Interviewer: The starting design is a 68-residue minibinder: MKKSKKKKKEMLRILKIMLKAAFKELNMLMDLADEVDDEETEEELEELMEENAEMIGKLQFFYNFLKQ

Its target is a PBP domain-containing protein from an Acidobacteriota bacterium: MKAATSVLLLVMAVGMPMDVASSQTDSLQQPHASTAHRASSWEGLAIVVNHKNPTDNVAFWQLHQIFSEEKKWWSSRRRVTLVAMPRGTPERQTVLRVIYRMNDGDLDKYFFWSVYRGEFPSYPTTLATPVEVRKFVSKMPGAIGYLRASDVDNSVKVVRVNGLLPGDDGYPLRLRARPAK

Backbone model:
């Protein structure tokens, strides 16, 4: 079944939200770090795929192609389905900063320009919570998403980025860890 | 002016309903896929899930565009 190419010609300029979300990062609360000698104030943002996906590693430039929707297929039989976190979340801010190198407004323009190429404008499917992201990725063979390392369980597979796992030195996708309970 | 805002509110209301229904359908498709043992049927359900997810992304773009 082919995706409909019917173009919703909303050629109106996309109004960009103010970049206020960057001021709302989760930098406010630090856990009791003075007593947690093994705790890290930073954690990796894991790139996760379905266990049926044989991909174990992506080069960073391939990750960019996936997130920009330039790479749409893992294989002839498996479409890439990227899932995203909502605007204002630390996870999304990390992806915007490290992968896209754009704010949400610029990214809106990027996705909007597909209309002039005859494509229907679309976001990567955005799910509200890490639990929903994990569930979707665990069920969809072509799904790829991102989760804090602390939100990963064995229902999904963590993919290496340039050969690195989220806990490795030099891993590029890092964000502030949640406060400890 | 007032008419334009009223139509925008109605479109946003409809899109919210459509998104809620699309997310419910996606979850139901995932549940159905868990029950199926036939590989061909499972692949068809996966295709439907992919199409549903794609539709959600389009509706989310349209919703955000109108909400601005």

How does the binder sit?

Designer: It uses two helices. On the first, F23, L26 and M30 cover the target's L127 and F136, while D34 pairs with target K139. The second runs from the target's M140 and R79 past its T125 to its Y123 and F112. These structures, and every verdict on binding, are computed rather than measured. Each variant is compared with the best design so far, the reference.

Interviewer: What do E50Q and Q60M do?

Designer: E50 rests on target M140, and Q60 hydrogen-bonds to the backbone of target T126. The variant is predicted to bind more weakly. The pose shifts and Q50 gains a hydrogen bond to target T81, but methionine cannot keep the bond to T126, which may outweigh that gain.

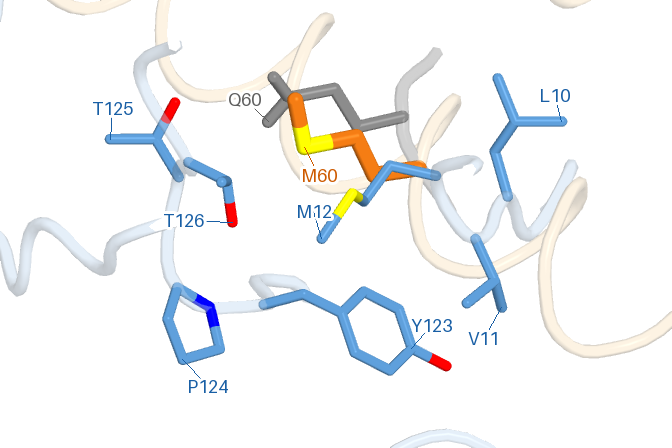
Q60M near target Y123, T125 and T126, with the old side chain gray, the new one orange and target residues blue. Throughout, dashed lines are the polar contacts of just the one model drawn; the text goes by what most predictions agree on, which may be fewer bonds.

Interviewer: And Q60M with M30R and I56T?

Designer: Besides Q60's backbone bond, this involves M30, lying across target K135, F136 and K139, and I56, against target T125. The calculation strongly disfavors it. No reliable pose emerges, so I can only suspect that arginine between two lysines, plus reduced nonpolar surface, is costly.

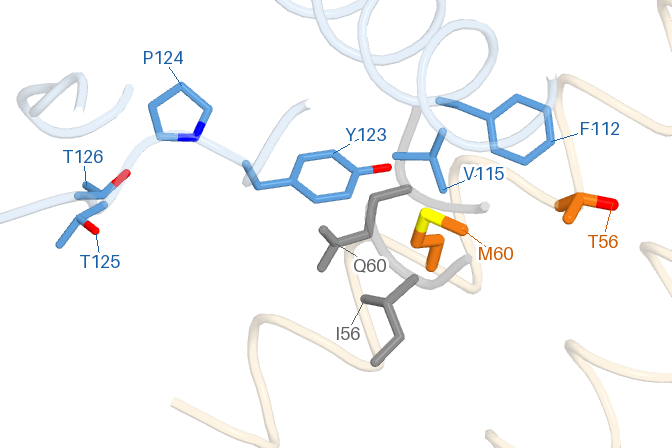
Q60M and I56T beside target Y123, T125 and T126.

Interviewer: What about F23P, L26M and E50D?

Designer: The original residues touch target L127, F136 and M140, respectively. By the model, this variant is less likely to bind. M26 and D50 keep their partners in a shifted pose, but P23 loses L127. Proline removes the aromatic ring and probably disturbs the helix too.

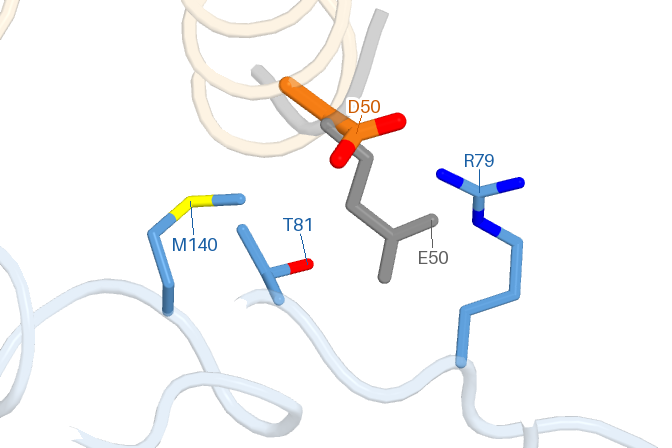
E50D with target R79, T81 and M140.

Interviewer: How do D34N and N64Q fare?

Designer: D34 forms a salt bridge with target K139, and N64 hydrogen-bonds to target Y123. Predicted binding is essentially unchanged, so the start remains the reference. The binder shifts, N34 hydrogen-bonds to K139, and Q64 meets target R87. The new contacts may simply offset the old.

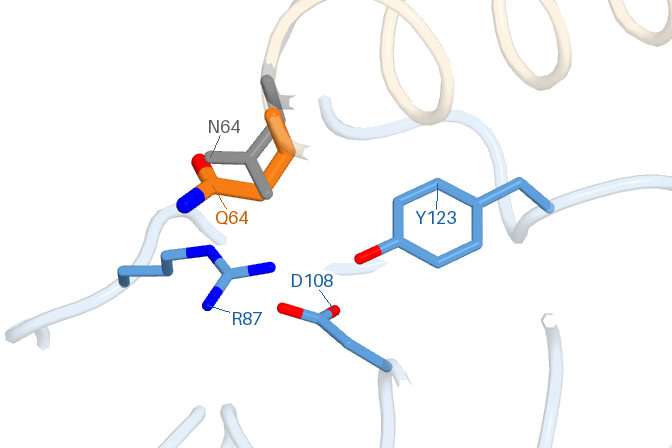
N64Q among target R87, D108 and Y123.

Interviewer: What happens with E46Q, E50Q and E54D?

Designer: E46 pairs with target K52, E50 lies on target M140, and E54 pairs with target R79. This variant is predicted to bind much more tightly and becomes the reference. In a shifted pose, Q46 hydrogen-bonds to the backbone of target K139, Q50 bonds to target T81, and D54 keeps the R79 salt bridge. Neutral amides plausibly settle around the nonpolar M140 more easily than charged carboxylates, though no single substitution can take the credit.

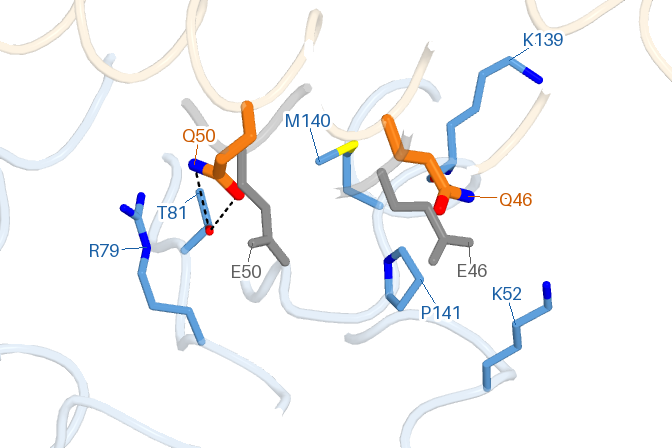
E46Q and E50Q with target K52, T81, K139 and M140.

Interviewer: And F61S with Q68D?

Designer: In this reference, F61 contacts target D108 and Y123, and Q68 hydrogen-bonds to D108. The calculation has no real preference, and neither substitution is kept. S61 still touches Y123, while D68 puts a like charge near D108. The ring at 61 seems dispensable in this setting.

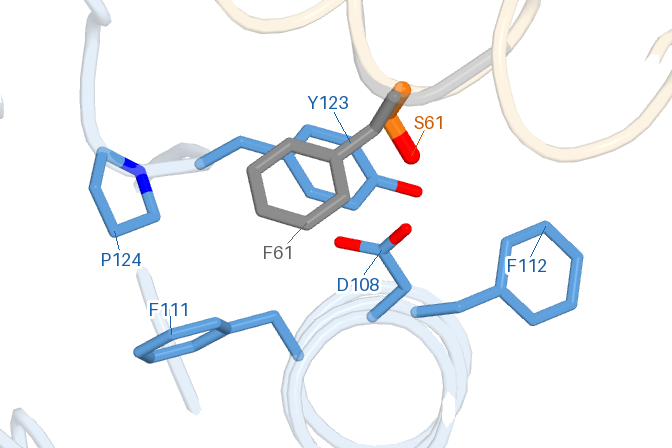
F61S near target D108, F112 and Y123.

Interviewer: What comes of Q50T and N64G?

Designer: Q50 sits among target R79, T81 and M140, bonding to T81, and N64 now leans on target R87. By the model, binding is far less likely. T50 only grazes those three residues, and G64 has no stable partner. Threonine is probably too short, and glycine may loosen the helix.

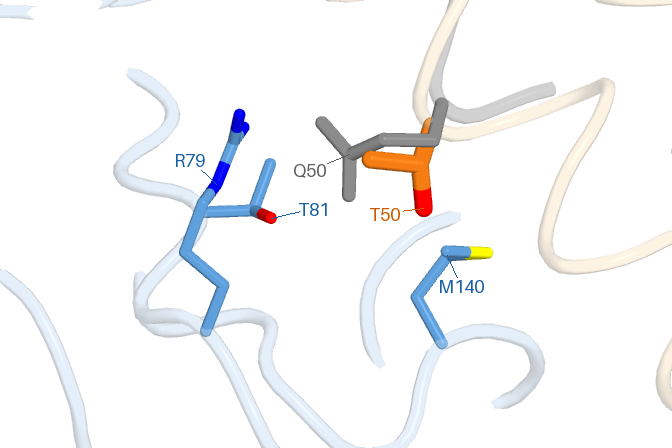
Q50T beside target R79, T81 and M140.

Interviewer: Suppose the substitutions are F23Y, D54E and F61R?

Designer: F23 touches target L127, D54 pairs with target R79, and F61 meets target D108 and Y123. The combination is disfavored by the calculation. Yet Y23 adds a hydrogen bond to the backbone of target T126, E54 keeps the salt bridge, and R61 retains Y123. The contacts don't readily explain the decline.

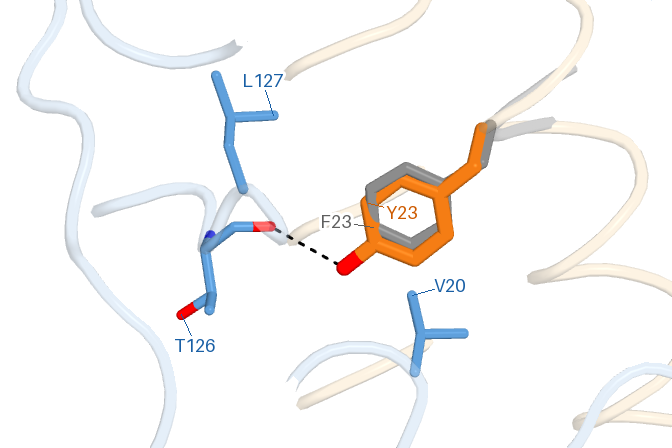
F23Y with target V20, T126 and L127, the old binder laid onto the new pose.

Interviewer: What about M30L and D54Q?

Designer: M30 rests on target K135 and F136, and D54 has its bridge to target R79. Much weaker binding is predicted. L30 touches the target's K135 and K139 but misses F136, while neutral Q54 loses R79. Either the shorter nonpolar reach or the missing charge pair could be responsible.

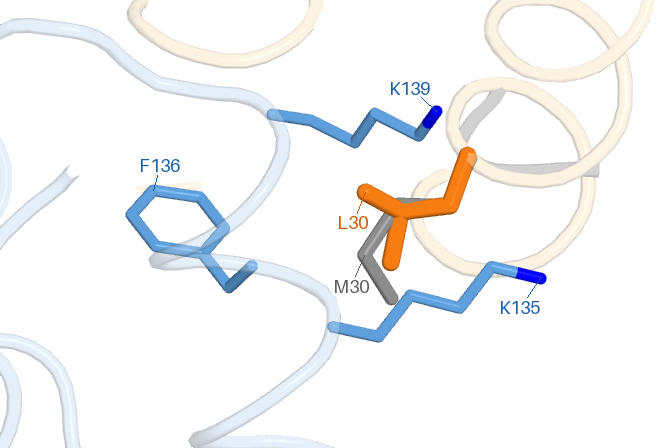
M30L against target K135, F136 and K139.

Interviewer: And N27P with Q50K?

Designer: N27 only brushes target E132, whereas Q50 holds its hydrogen bond to target T81. This pair is heavily disfavored in the calculation. P27 remains marginal, and K50 loses T81 and hardly meets target R79 or M140. Lysine may be repelled by that arginine, and proline may strain the first helix.

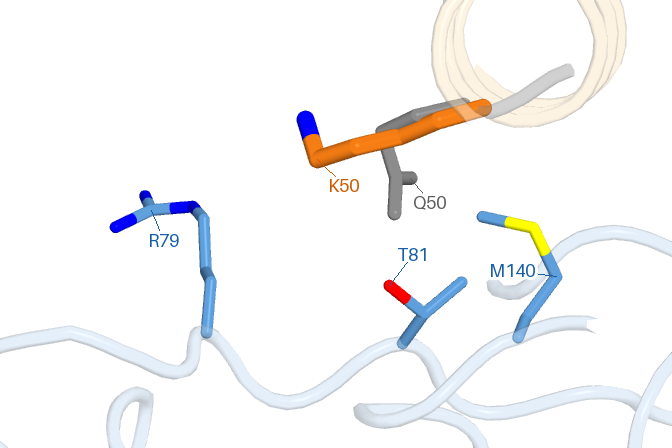
Q50K near target R79, T81 and M140.

Interviewer: How do L26Y, N27V and A33V compare?

Designer: L26 lies on target F136, N27 skims target E132, and A33 touches target K139. The variant is modelled as less likely to bind. Y26 keeps F136, but the valines contribute little contact, and the binder's F23 and M30 lose target L127 and F136. The bulkier tyrosine may displace its neighbors.

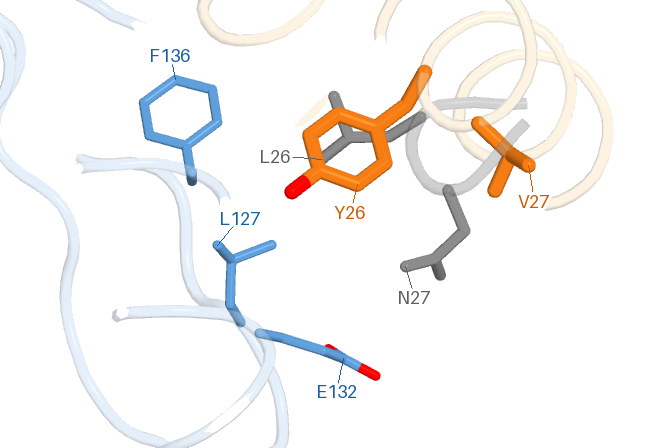
L26Y and N27V with target L127, E132 and F136.

Interviewer: Where do Q50L and F61L lead?

Designer: Q50 bonds to target T81 and touches target R79 and M140, while F61 sits by target D108 and Y123. The prediction is weaker binding. L61 trades D108 for the target's F111 and F112, and L50 still rests on T81 and M140, but without the hydrogen bond or the R79 contact. Nonpolar contact alone may not be enough at position 50.

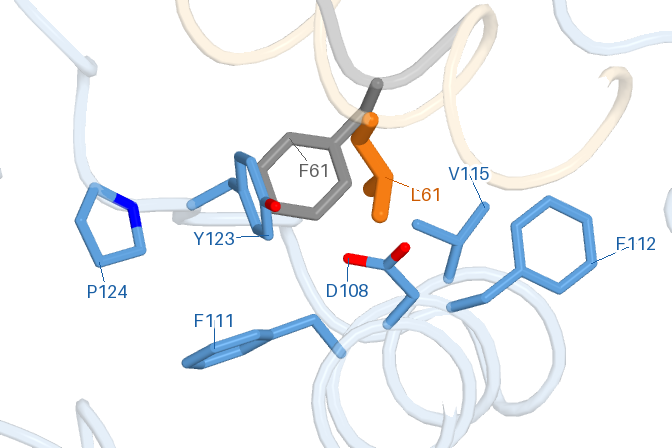
F61L among target D108, F111, F112 and Y123.

Interviewer: What do A33F and N52T do?

Designer: A33 contacts target K139, and the binder's N52 has no regular partner. The calculation favors this variant, and both substitutions pass into the reference. F33 lies against K139, while T52 stays unengaged and salt bridges to target K135 disappear. A ring could cover more of the hydrocarbon stem of K139, although its effect isn't separated from that of N52T.

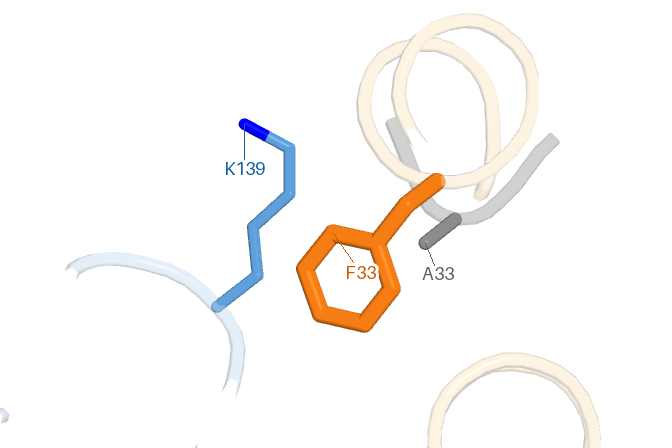
A33F beside target K139.

Interviewer: What about F23N, N27Y and F65Y?

Designer: F23 covers target L127, N27 now hydrogen-bonds to target E132, and F65 touches target F112. Binding is predicted to weaken. Y27 reaches the target's L127, A128 and E132, and Y65 keeps F112, but N23 makes scant contact and the binder's Q60 lets go of target T126. Those losses may outweigh the additions.

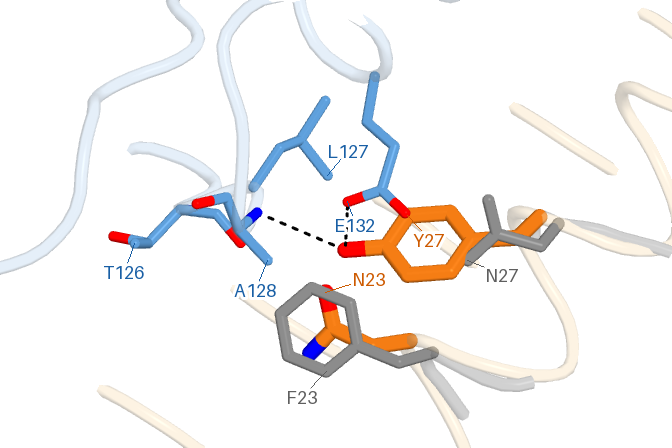
N27Y and F23N with target T126, L127, A128 and E132.

Interviewer: How does a variant with E39R, M49K and F61Y fare?

Designer: E39 has no lasting contact, M49 lies on target K139 and M140, and F61 now covers target F112, V115 and Y123. It is far less likely to bind, by the model. In a shifted pose, R39 remains free, Y61 loses V115, and K49 hydrogen-bonds to the backbone of K139, while the binder's Q46 loses its own bond there and F33 comes away. A positive charge beside that lysine and the nonpolar M140 may unsettle the whole patch.

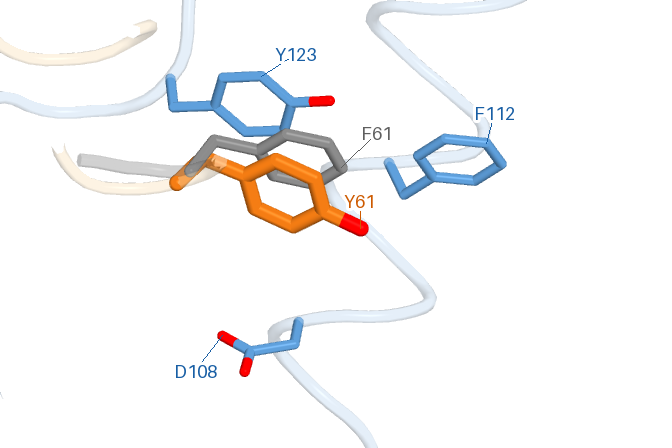
F61Y near target D108, F112 and Y123, the old binder laid onto the new pose.

Interviewer: And F23W, D34Q and A53W?

Designer: F23 touches target L127, D34 pairs with target K139, and A53 sits against target F136, its backbone bonded to target T125. The calculation disfavors the set. The binder takes a different pose, with both tryptophans reaching T125 and F136, but the backbone bond at 53 is gone and Q34 exchanges the salt bridge for a hydrogen bond. Tryptophan at 53 may be too large for the earlier fit.

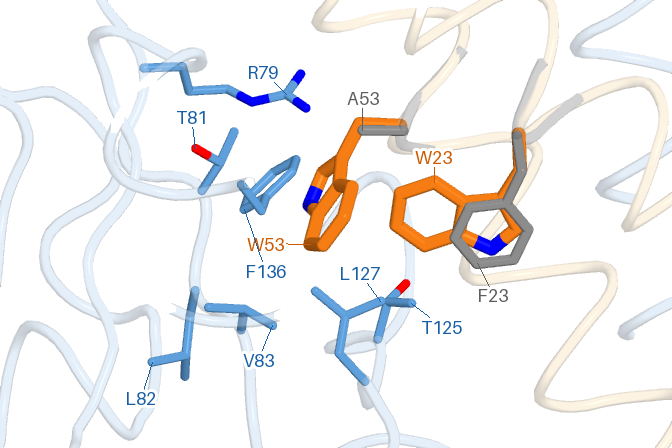
A53W and F23W among target T81, V83, T125, L127 and F136, the old binder laid onto the new pose.

Interviewer: What happens with Q50E, A53M and F61K?

Designer: Q50 meets target T81 and M140, A53 meets target T125 and F136, and F61 rests on target F112, V115 and Y123. This variant is expected to bind more weakly. E50 keeps the hydrogen bond to T81, and M53 adds target V83 and L127, but K61 holds only Y123. The cost may come from placing charges beside nonpolar surfaces at 50 and 61.

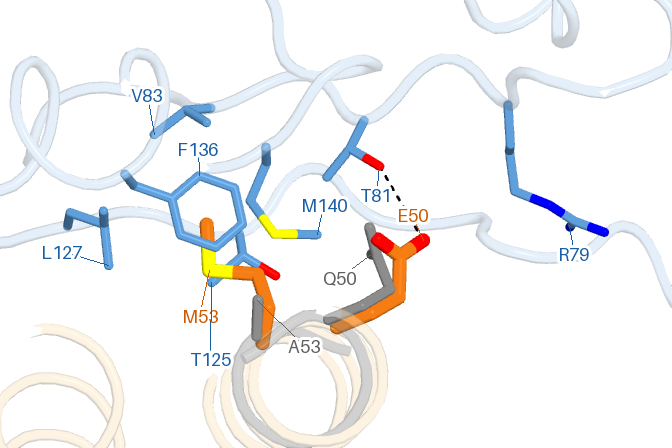
A53M and Q50E with target T81, V83, T125, L127, F136 and M140.

Interviewer: What comes of M30Q, A53S and F61D?

Designer: M30 and A53 both touch target F136, and F61 lies on target F112, V115 and Y123. The model rates this variant much less likely to bind. Its placement is too uncertain to read contacts from. All three substitutions replace nonpolar side chains with polar ones, which probably suit these surfaces poorly.

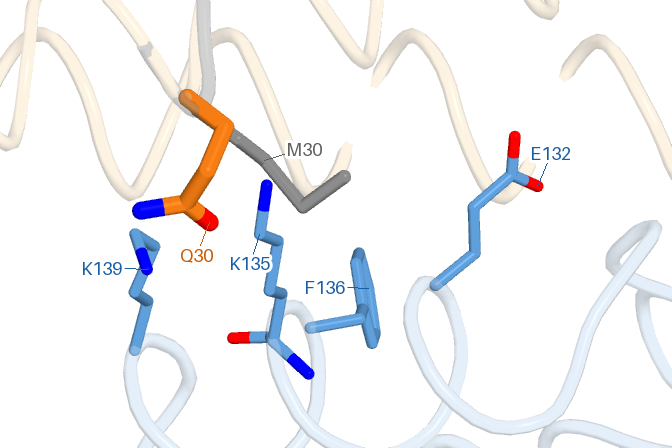
M30Q near target E132, K135, F136 and K139, the variant laid onto the earlier design's pose.

Interviewer: Which design is best overall?

Designer: The one carrying A33F, E46Q, E50Q, N52T and E54D. It is predicted to bind much more tightly than the start, and its interface is modelled with confidence. Its sequence is: MKKSKKKKKEMLRILKIMLKAAFKELNMLMDLFDEVDDEETEEELQELMQETADMIGKLQFFYNFLKQ

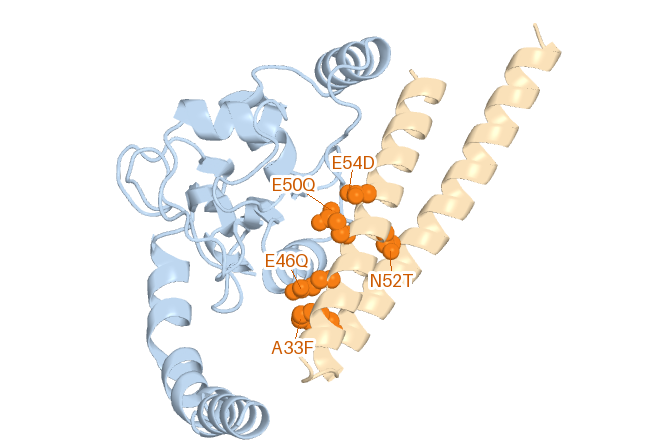
The whole final complex, with the target pale blue, the binder pale orange and the side chains that differ from the start as orange spheres.

Interviewer: So what does this target want from a binder?

Designer: The substitutions come in groups, so each position's preference is an inference. On the first helix, the predictions favor nonpolar cover for the target's L127 and F136, supplied by F23, L26 and M30, with F33 against target K139. D34 pairs with that lysine, though asparagine seems tolerated there.

On the second helix, they favor neutral glutamines at 46 and 50, bonding to the backbone of target K139 and to target T81, with M49 beside target M140 and aspartate at 54 facing target R79. They also favor a small alanine at 53, and glutamine at 60 for the backbone of target T126. F61 covers the target's F112 and Y123, although serine is tolerated there in one setting.

The predictions argue against prolines or glycine within the helices, positive charge at 30, 49 or 50, a short or purely nonpolar side chain at 50, bulk at 53, and polar replacements for the residues that cover the target's L127 and F136.